Scientist: The target is Escherichia coli protein Rof: MNDTYQPINCDDYDNLELACQHHLMLTLELKDGEKLQAKASDLVSRKNVEYLVVEAAGETRELRLDKITSFSHPEIGTVVVSES

The starting minibinder is: GPSERALRANYARLLEKLSRTAAEVRRVFGEEELQRLMDAAAAEAKRNLGIPVRIYFDPDRDEAVLELDPSYSVTQAINAARVIKLFLRRQLQ

In silico complex, binder last:
């Protein structure tokens, strides 16, 4: 319940910025075990929580950055997201 | 969650990245426009996060200096710096 947002490592964030800039199709694994392939669209913040905006199968989703276990793309490699 | 030391290390690296971004904006747009853009970025951080911040560029150190009330947490400082950096990066695109 008290799932307080923790900012992710700034280098991991920078890789997400690159993914959004180039509209990369990422393979994502979430902390709940969900795996998906989605195009990185934008990075947004609301109320001190940061989200990756992705598009998959015509649907837009916002994924909390601290709920992403890993993301990968051939241009980036595989990034295991850390809290610092 | 991460230790206070880890959060401060993350913040320090983020400020280094912010400084590089600000220096790039300065090269492309010049000193006066950099300050206008930094003021706009700080205003966006206040609107988005409710965190009043000031930012200016120190040309002697080639650094962006981010000022906020010391009562704010390191997490809040990171969030503010991140919003500002993203704002400035978007001006370069």

How does it sit?

Colleague: Helices 1 and 3 provide most contacts. Binder Asn10 hydrogen-bonds to the target backbone, binder Thr75 and Ile78 rest against target Pro7, and basic side chains pair with target Asp11, Asp14, Glu17, Asp42 and Glu50. All structures and binding effects here are computed, not measured.

Scientist: The first trial puts asparagine in place of binder Arg13 in helix 1 and threonine in place of Asn79 in helix 3. What happens?

Colleague: It ranks slightly higher and becomes the parent, the design subsequent mutations build on. Position 13 trades a salt bridge to target Asp11 for contact with Cys10. Thr79 still hydrogen-bonds to target Asn48, but no longer to its backbone. Neither mutation can be credited alone.

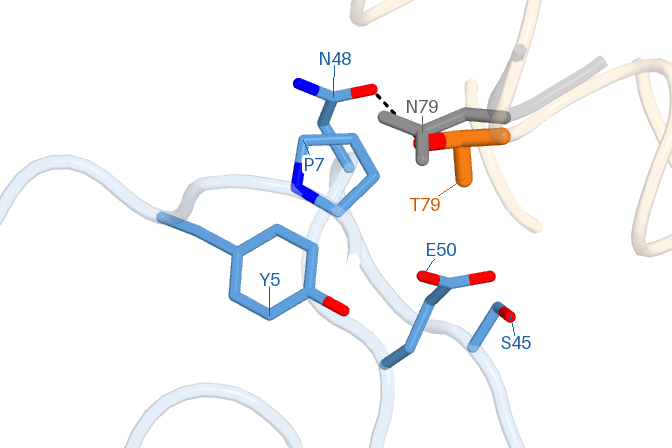
Threonine in place of binder Asn79, old side chain gray and new orange, with target Tyr5, Pro7, Asn48 and Glu50 in blue. Throughout, dashed lines are the polar contacts of just the one model drawn; the description keeps to bonds found in a majority of the models.

Scientist: And leucine in place of that Thr79?

Colleague: This is expected to enhance affinity slightly, and it stays. Leucine gives up the hydrogen bond but lies against target Asn48 and Glu50, suggesting that nonpolar packing can outweigh a polar bond here.

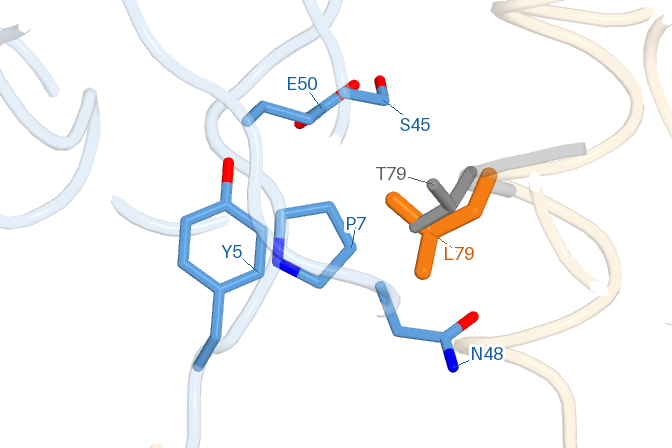
Leucine in place of binder Thr79, with target Asn48 and Glu50.

Scientist: What about lysine in place of binder Glu44, in helix 2?

Colleague: The design is slightly more likely to bind, by the model, and becomes the parent. Neither residue steadily touches the target, so contacts don't explain it. Reversing the charge may suit the acidic target.

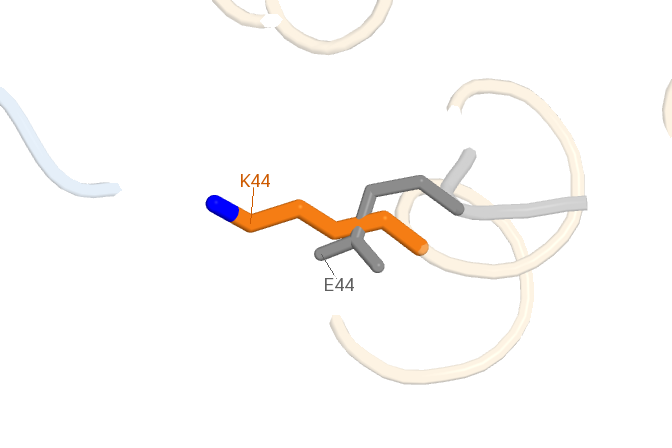
Lysine in place of binder Glu44, with no target residue nearby.

Scientist: Suppose the binder takes serine in place of Pro2 and histidine in place of Ala6 in helix 1, plus tryptophan in place of Thr75 and histidine in place of Gln76 in helix 3?

Colleague: It ranks far lower, so the parent stands. His6 adds hydrogen bonds to target Asn9 and Ser84, and Trp75 reaches target Thr4 as well as Pro7, while Ser2 and His76 make no lasting contact. However, binder Asn10 loses its bond to the backbone of target Ile8. The added bulk may disturb how helix 1 sits.

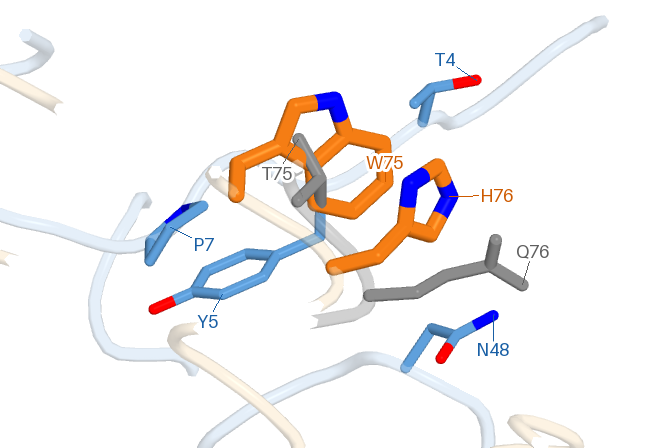
Tryptophan and histidine in place of binder Thr75 and Gln76, with target Thr4, Pro7 and Asn48.

Scientist: How about histidine in place of Pro2 and phenylalanine in place of Lys17, in binder helix 1?

Colleague: Binding is far less likely, by the model, and both are dropped. No reliable pose emerges. Phenylalanine cannot reproduce Lys17's salt bridges to target Asp11 and Asp14, a plausible cause, though His2 may contribute.

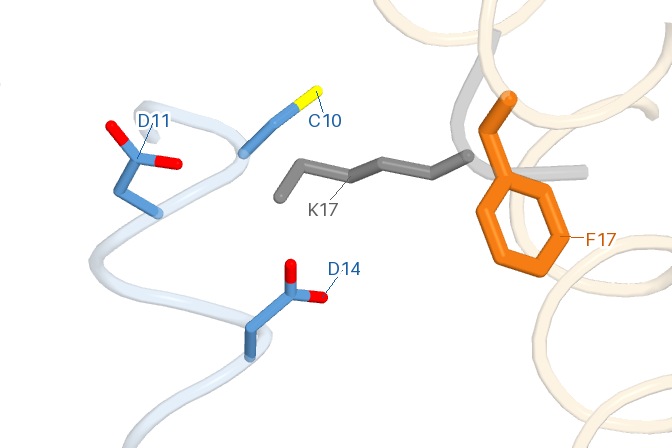
Phenylalanine in place of binder Lys17, with target Cys10, Asp11 and Asp14.

Scientist: Across the binder's three helices, what of glutamine in place of Asn10, alanine in place of Asn48, methionine in place of Lys85 and lysine in place of Leu86?

Colleague: The set is expected to reduce affinity greatly and is discarded. Gln10 keeps the hydrogen bond to target Ile8's backbone but loses the one to Cys10. Met85 forfeits salt bridges to target Asp14 and Glu17, although binder Arg89 takes them up. Lys86 exchanges packing for polar bonds to target Asp42 and Leu43, and binder position 48 stays peripheral. Any of those losses could matter.

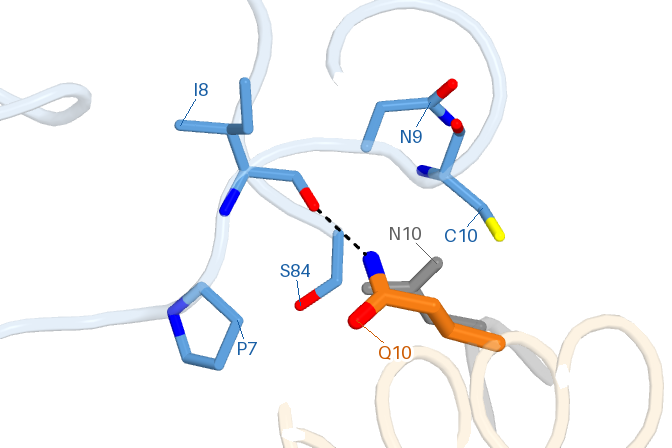
Glutamine in place of binder Asn10, with target Ile8, Asn9 and Cys10.

Scientist: And glutamate in place of binder Asn48, in helix 2, with methionine in place of Leu79?

Colleague: That ranks slightly lower and isn't kept. Glu48 only grazes the target, as asparagine does, while Met79 adds contact with target Tyr5 and Val49. Methionine's flexibility or the extra negative charge might offset the broader packing.

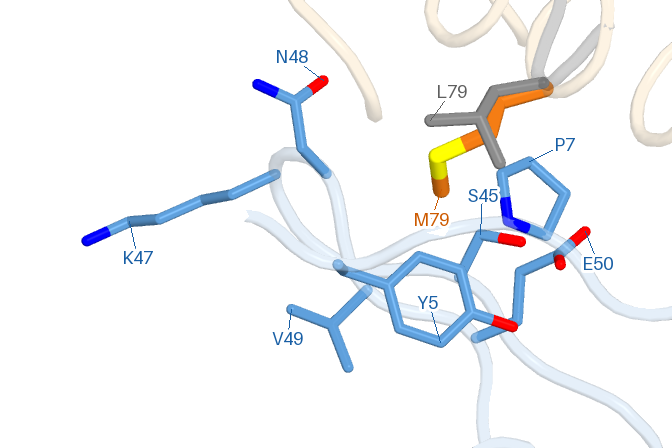
Methionine in place of binder Leu79, with target Tyr5, Asn48, Val49 and Glu50.

Scientist: What does valine in place of Leu68 do, in a binder loop?

Colleague: Predicted affinity is essentially unchanged, and the parent remains. Neither side chain engages the target, and new contacts elsewhere, with target Cys10 and Gln21, bring no evident benefit.

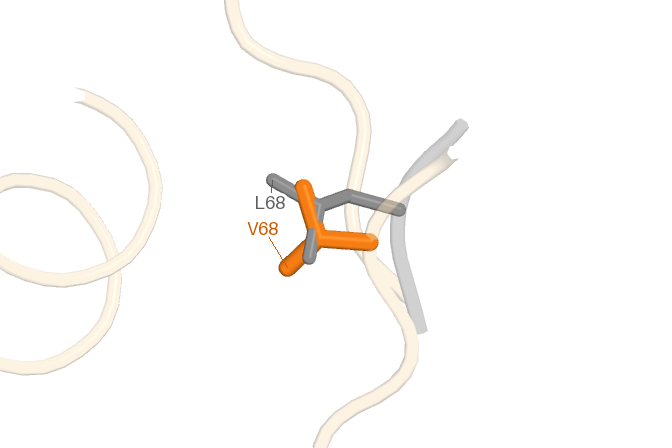
Valine in place of binder Leu68, with no target residue nearby.

Scientist: How about arginine in place of binder Asn13, with leucine in place of Met38 in helix 2?

Colleague: It ranks about level, so neither is adopted. Arg13 recovers its salt bridge to target Asp11, while position 38 stays off the interface. That bridge seems dispensable, perhaps because binder Lys17 already pairs with the same aspartate.

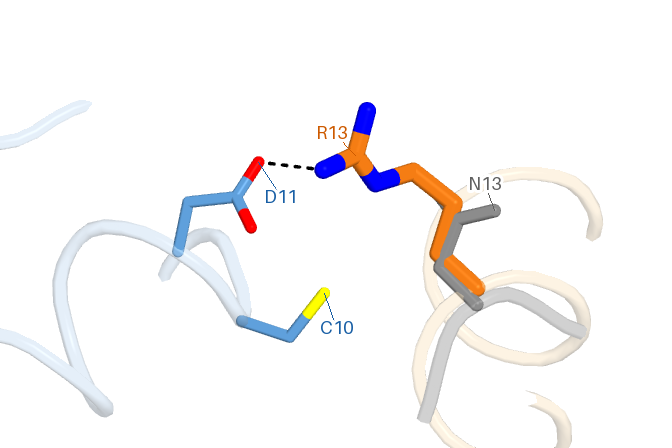
Arginine in place of binder Asn13, with target Cys10 and Asp11.

Scientist: And asparagine in place of Gly1, at the binder's tip?

Colleague: By the model, binding is about as likely as before, and glycine stays. Neither residue holds a contact with the target.

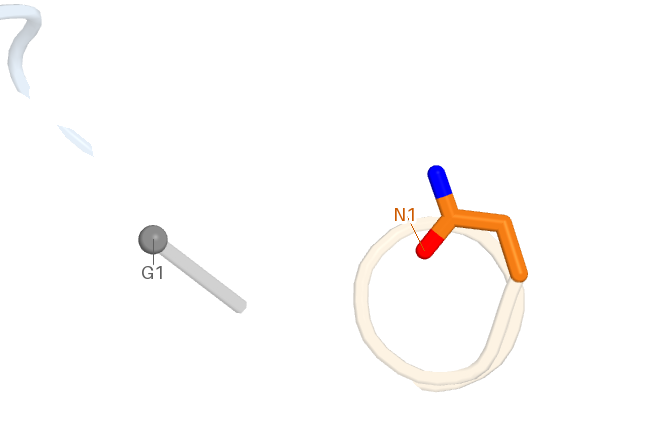
Asparagine in place of binder Gly1, the old binder overlaid on the new pose, with no target residue nearby.

Scientist: In binder helices 1 and 3, what about glutamine in place of Ala6, valine in place of Asn10, phenylalanine in place of Thr75 and isoleucine in place of Arg82?

Colleague: This trial ranks far lower and is set aside. Its pose is too uncertain to read. In the parent, Asn10 and Arg82 hydrogen-bond to the target backbone, and Arg82 pairs with target Glu50. Nonpolar side chains can do neither, which may explain the drop.

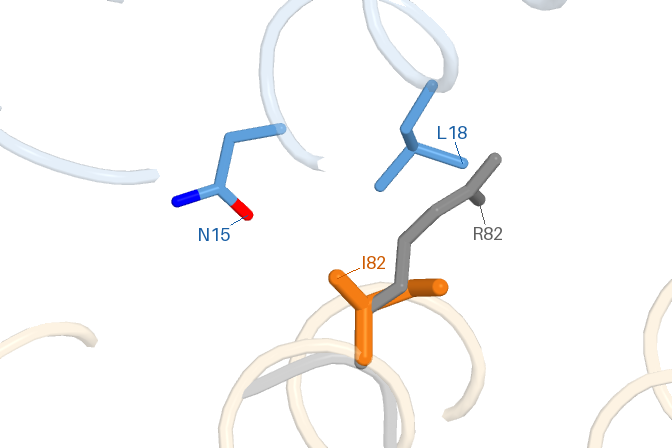
Isoleucine in place of binder Arg82, the old binder overlaid on the new pose, with target Asn15 and Leu18.

Scientist: Suppose the binder has phenylalanine in place of Tyr11 in helix 1, glutamate in place of Ala40 in helix 2, alanine in place of Val53 in a loop, and asparagine in place of Arg82?

Colleague: Together they are expected to enhance affinity greatly, giving a new parent. Asn82 still rests on target Tyr13, gives up arginine's bonds to the target backbone, and meets target Glu50 through a hydrogen bond instead of a salt bridge. The other three make no steady contact. Elsewhere, binder Leu14 now meets target Cys10, and binder Leu49 meets target Ser45 and Arg46. A shorter residue at 82 may let the helices settle better, but its share isn't isolated.

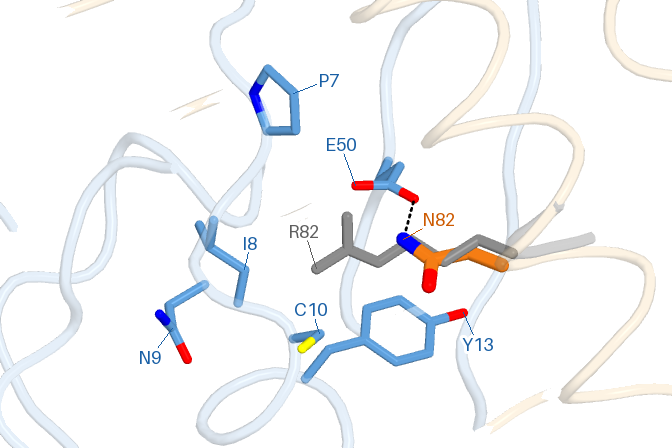
Asparagine in place of binder Arg82, with target Ile8, Tyr13 and Glu50.

Scientist: What of arginine in place of binder Lys46, in helix 2, and histidine in place of Asn82?

Colleague: The pair ranks lower and is dropped. Position 46 remains off the interface. His82 keeps both target partners, Tyr13 and Glu50, but binder Leu7 loses target Pro7 and Ser84, and binder Leu79 loses target Tyr5. The larger ring may shift the fit.

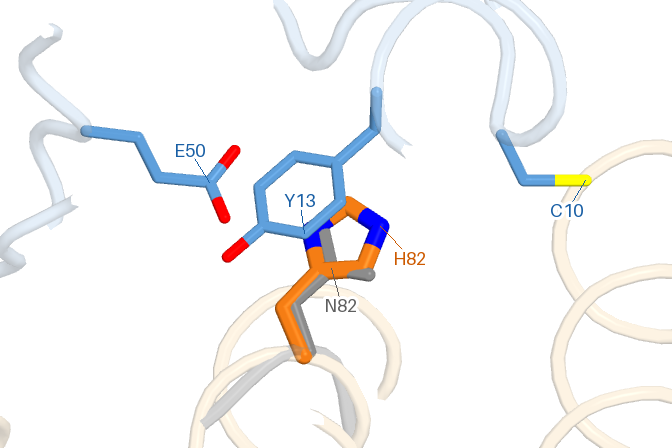
Histidine in place of binder Asn82, with target Cys10, Tyr13 and Glu50.

Scientist: And tyrosine in place of binder Lys17, with arginine in place of Leu86?

Colleague: They are expected to reduce affinity, so the parent holds. Tyr17 offers a hydrogen bond to target Asp11 where lysine bridges both Asp11 and Asp14. Arg86 gains salt bridges to target Glu17 and Asp42 but leaves Leu43. The new charge pairs apparently don't repay those losses.

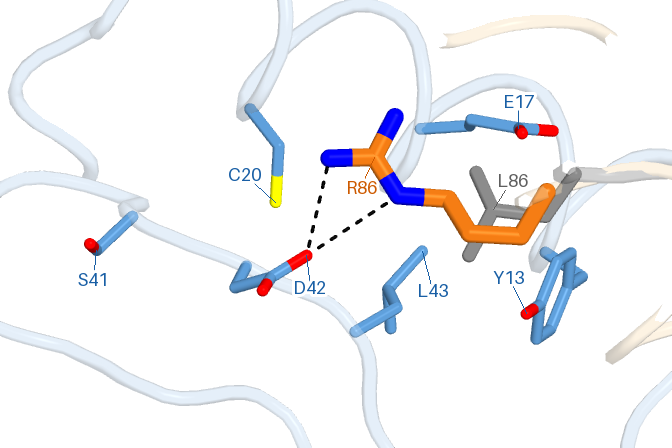
Arginine in place of binder Leu86, with target Glu17, Asp42 and Leu43.

Scientist: What about lysine in place of binder Asn82, alone?

Colleague: That design is far less likely to bind, by the model, so asparagine stays. Lysine forms a salt bridge with target Glu50 and bonds to target Ile8's backbone, but binder Asn10 loses its own bond there, and binder Leu7 loses its packing. A long side chain seems to gain contacts at its neighbours' expense.

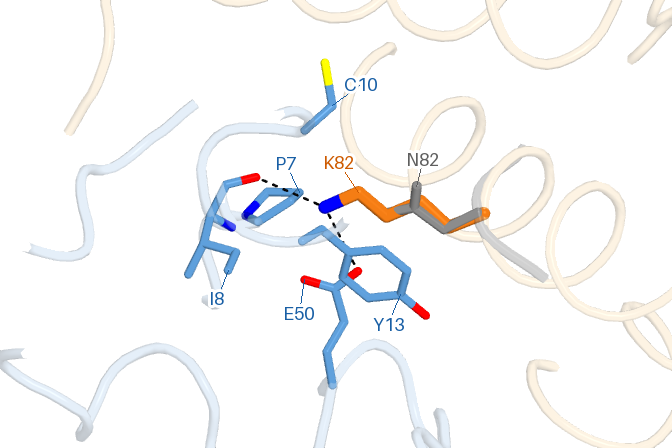
Lysine in place of binder Asn82, with target Ile8, Tyr13 and Glu50.

Scientist: And isoleucine in place of binder Thr75?

Colleague: The ranking hardly moves, and threonine is retained. Both branched side chains lean on target Pro7, so extra hydrophobicity appears to add little.

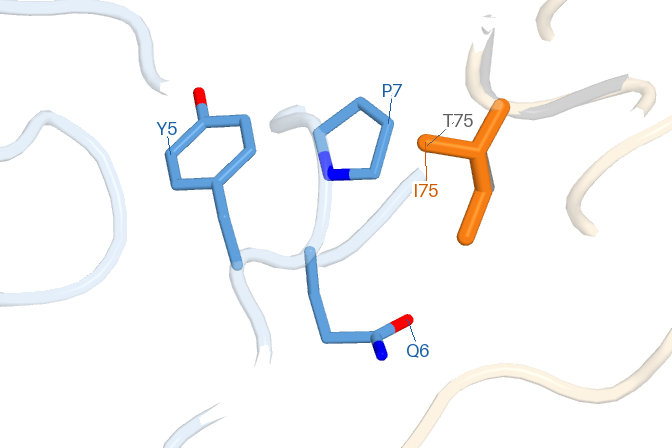
Isoleucine in place of binder Thr75, with target Tyr5, Gln6 and Pro7.

Scientist: Which design comes out best?

Colleague: The current parent, which ranks far higher than the start and carries Phe11, Asn13, Glu40, Lys44, Ala53, Leu79 and Asn82: GPSERALRANFANLLEKLSRTAAEVRRVFGEEELQRLMDEAAAKAKRNLGIPARIYFDPDRDEAVLELDPSYSVTQAILAANVIKLFLRRQLQ

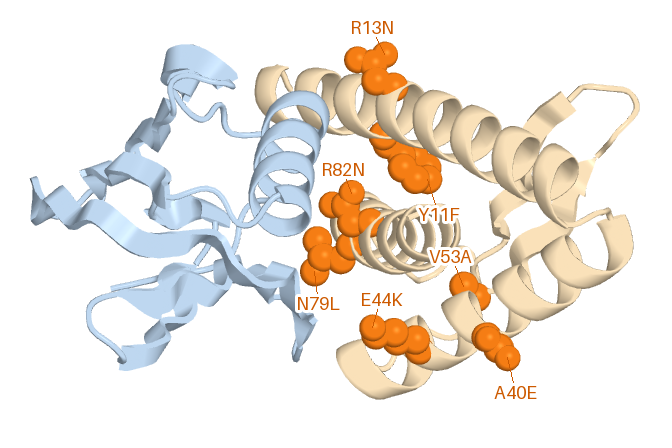
The final complex, target pale blue and binder pale orange, with side chains that differ from the start as orange spheres.

Scientist: So what does this target want from a binder?

Colleague: The predictions favor positive charges facing its acidic residues: binder Lys17 against target Asp11 and Asp14, and binder Lys85, Arg89 and Arg90 across target Asp14, Glu17 and Asp42. They favor compact amides at binder positions 10 and 82, bonding to the target backbone and Glu50 respectively. Binder leucines 7, 14, 49, 79 and 86 supply packing, while Ile78 and a modest side chain at 75 cover target Pro7.

They disfavor lysine at binder position 82, and probably other large residues there. Replacing binder Asn10, Lys17, Lys85 or Leu86, or putting an aromatic at 75, also looks risky, though that evidence comes from combined mutations. An added contact seems worth little if it unseats the surrounding ones.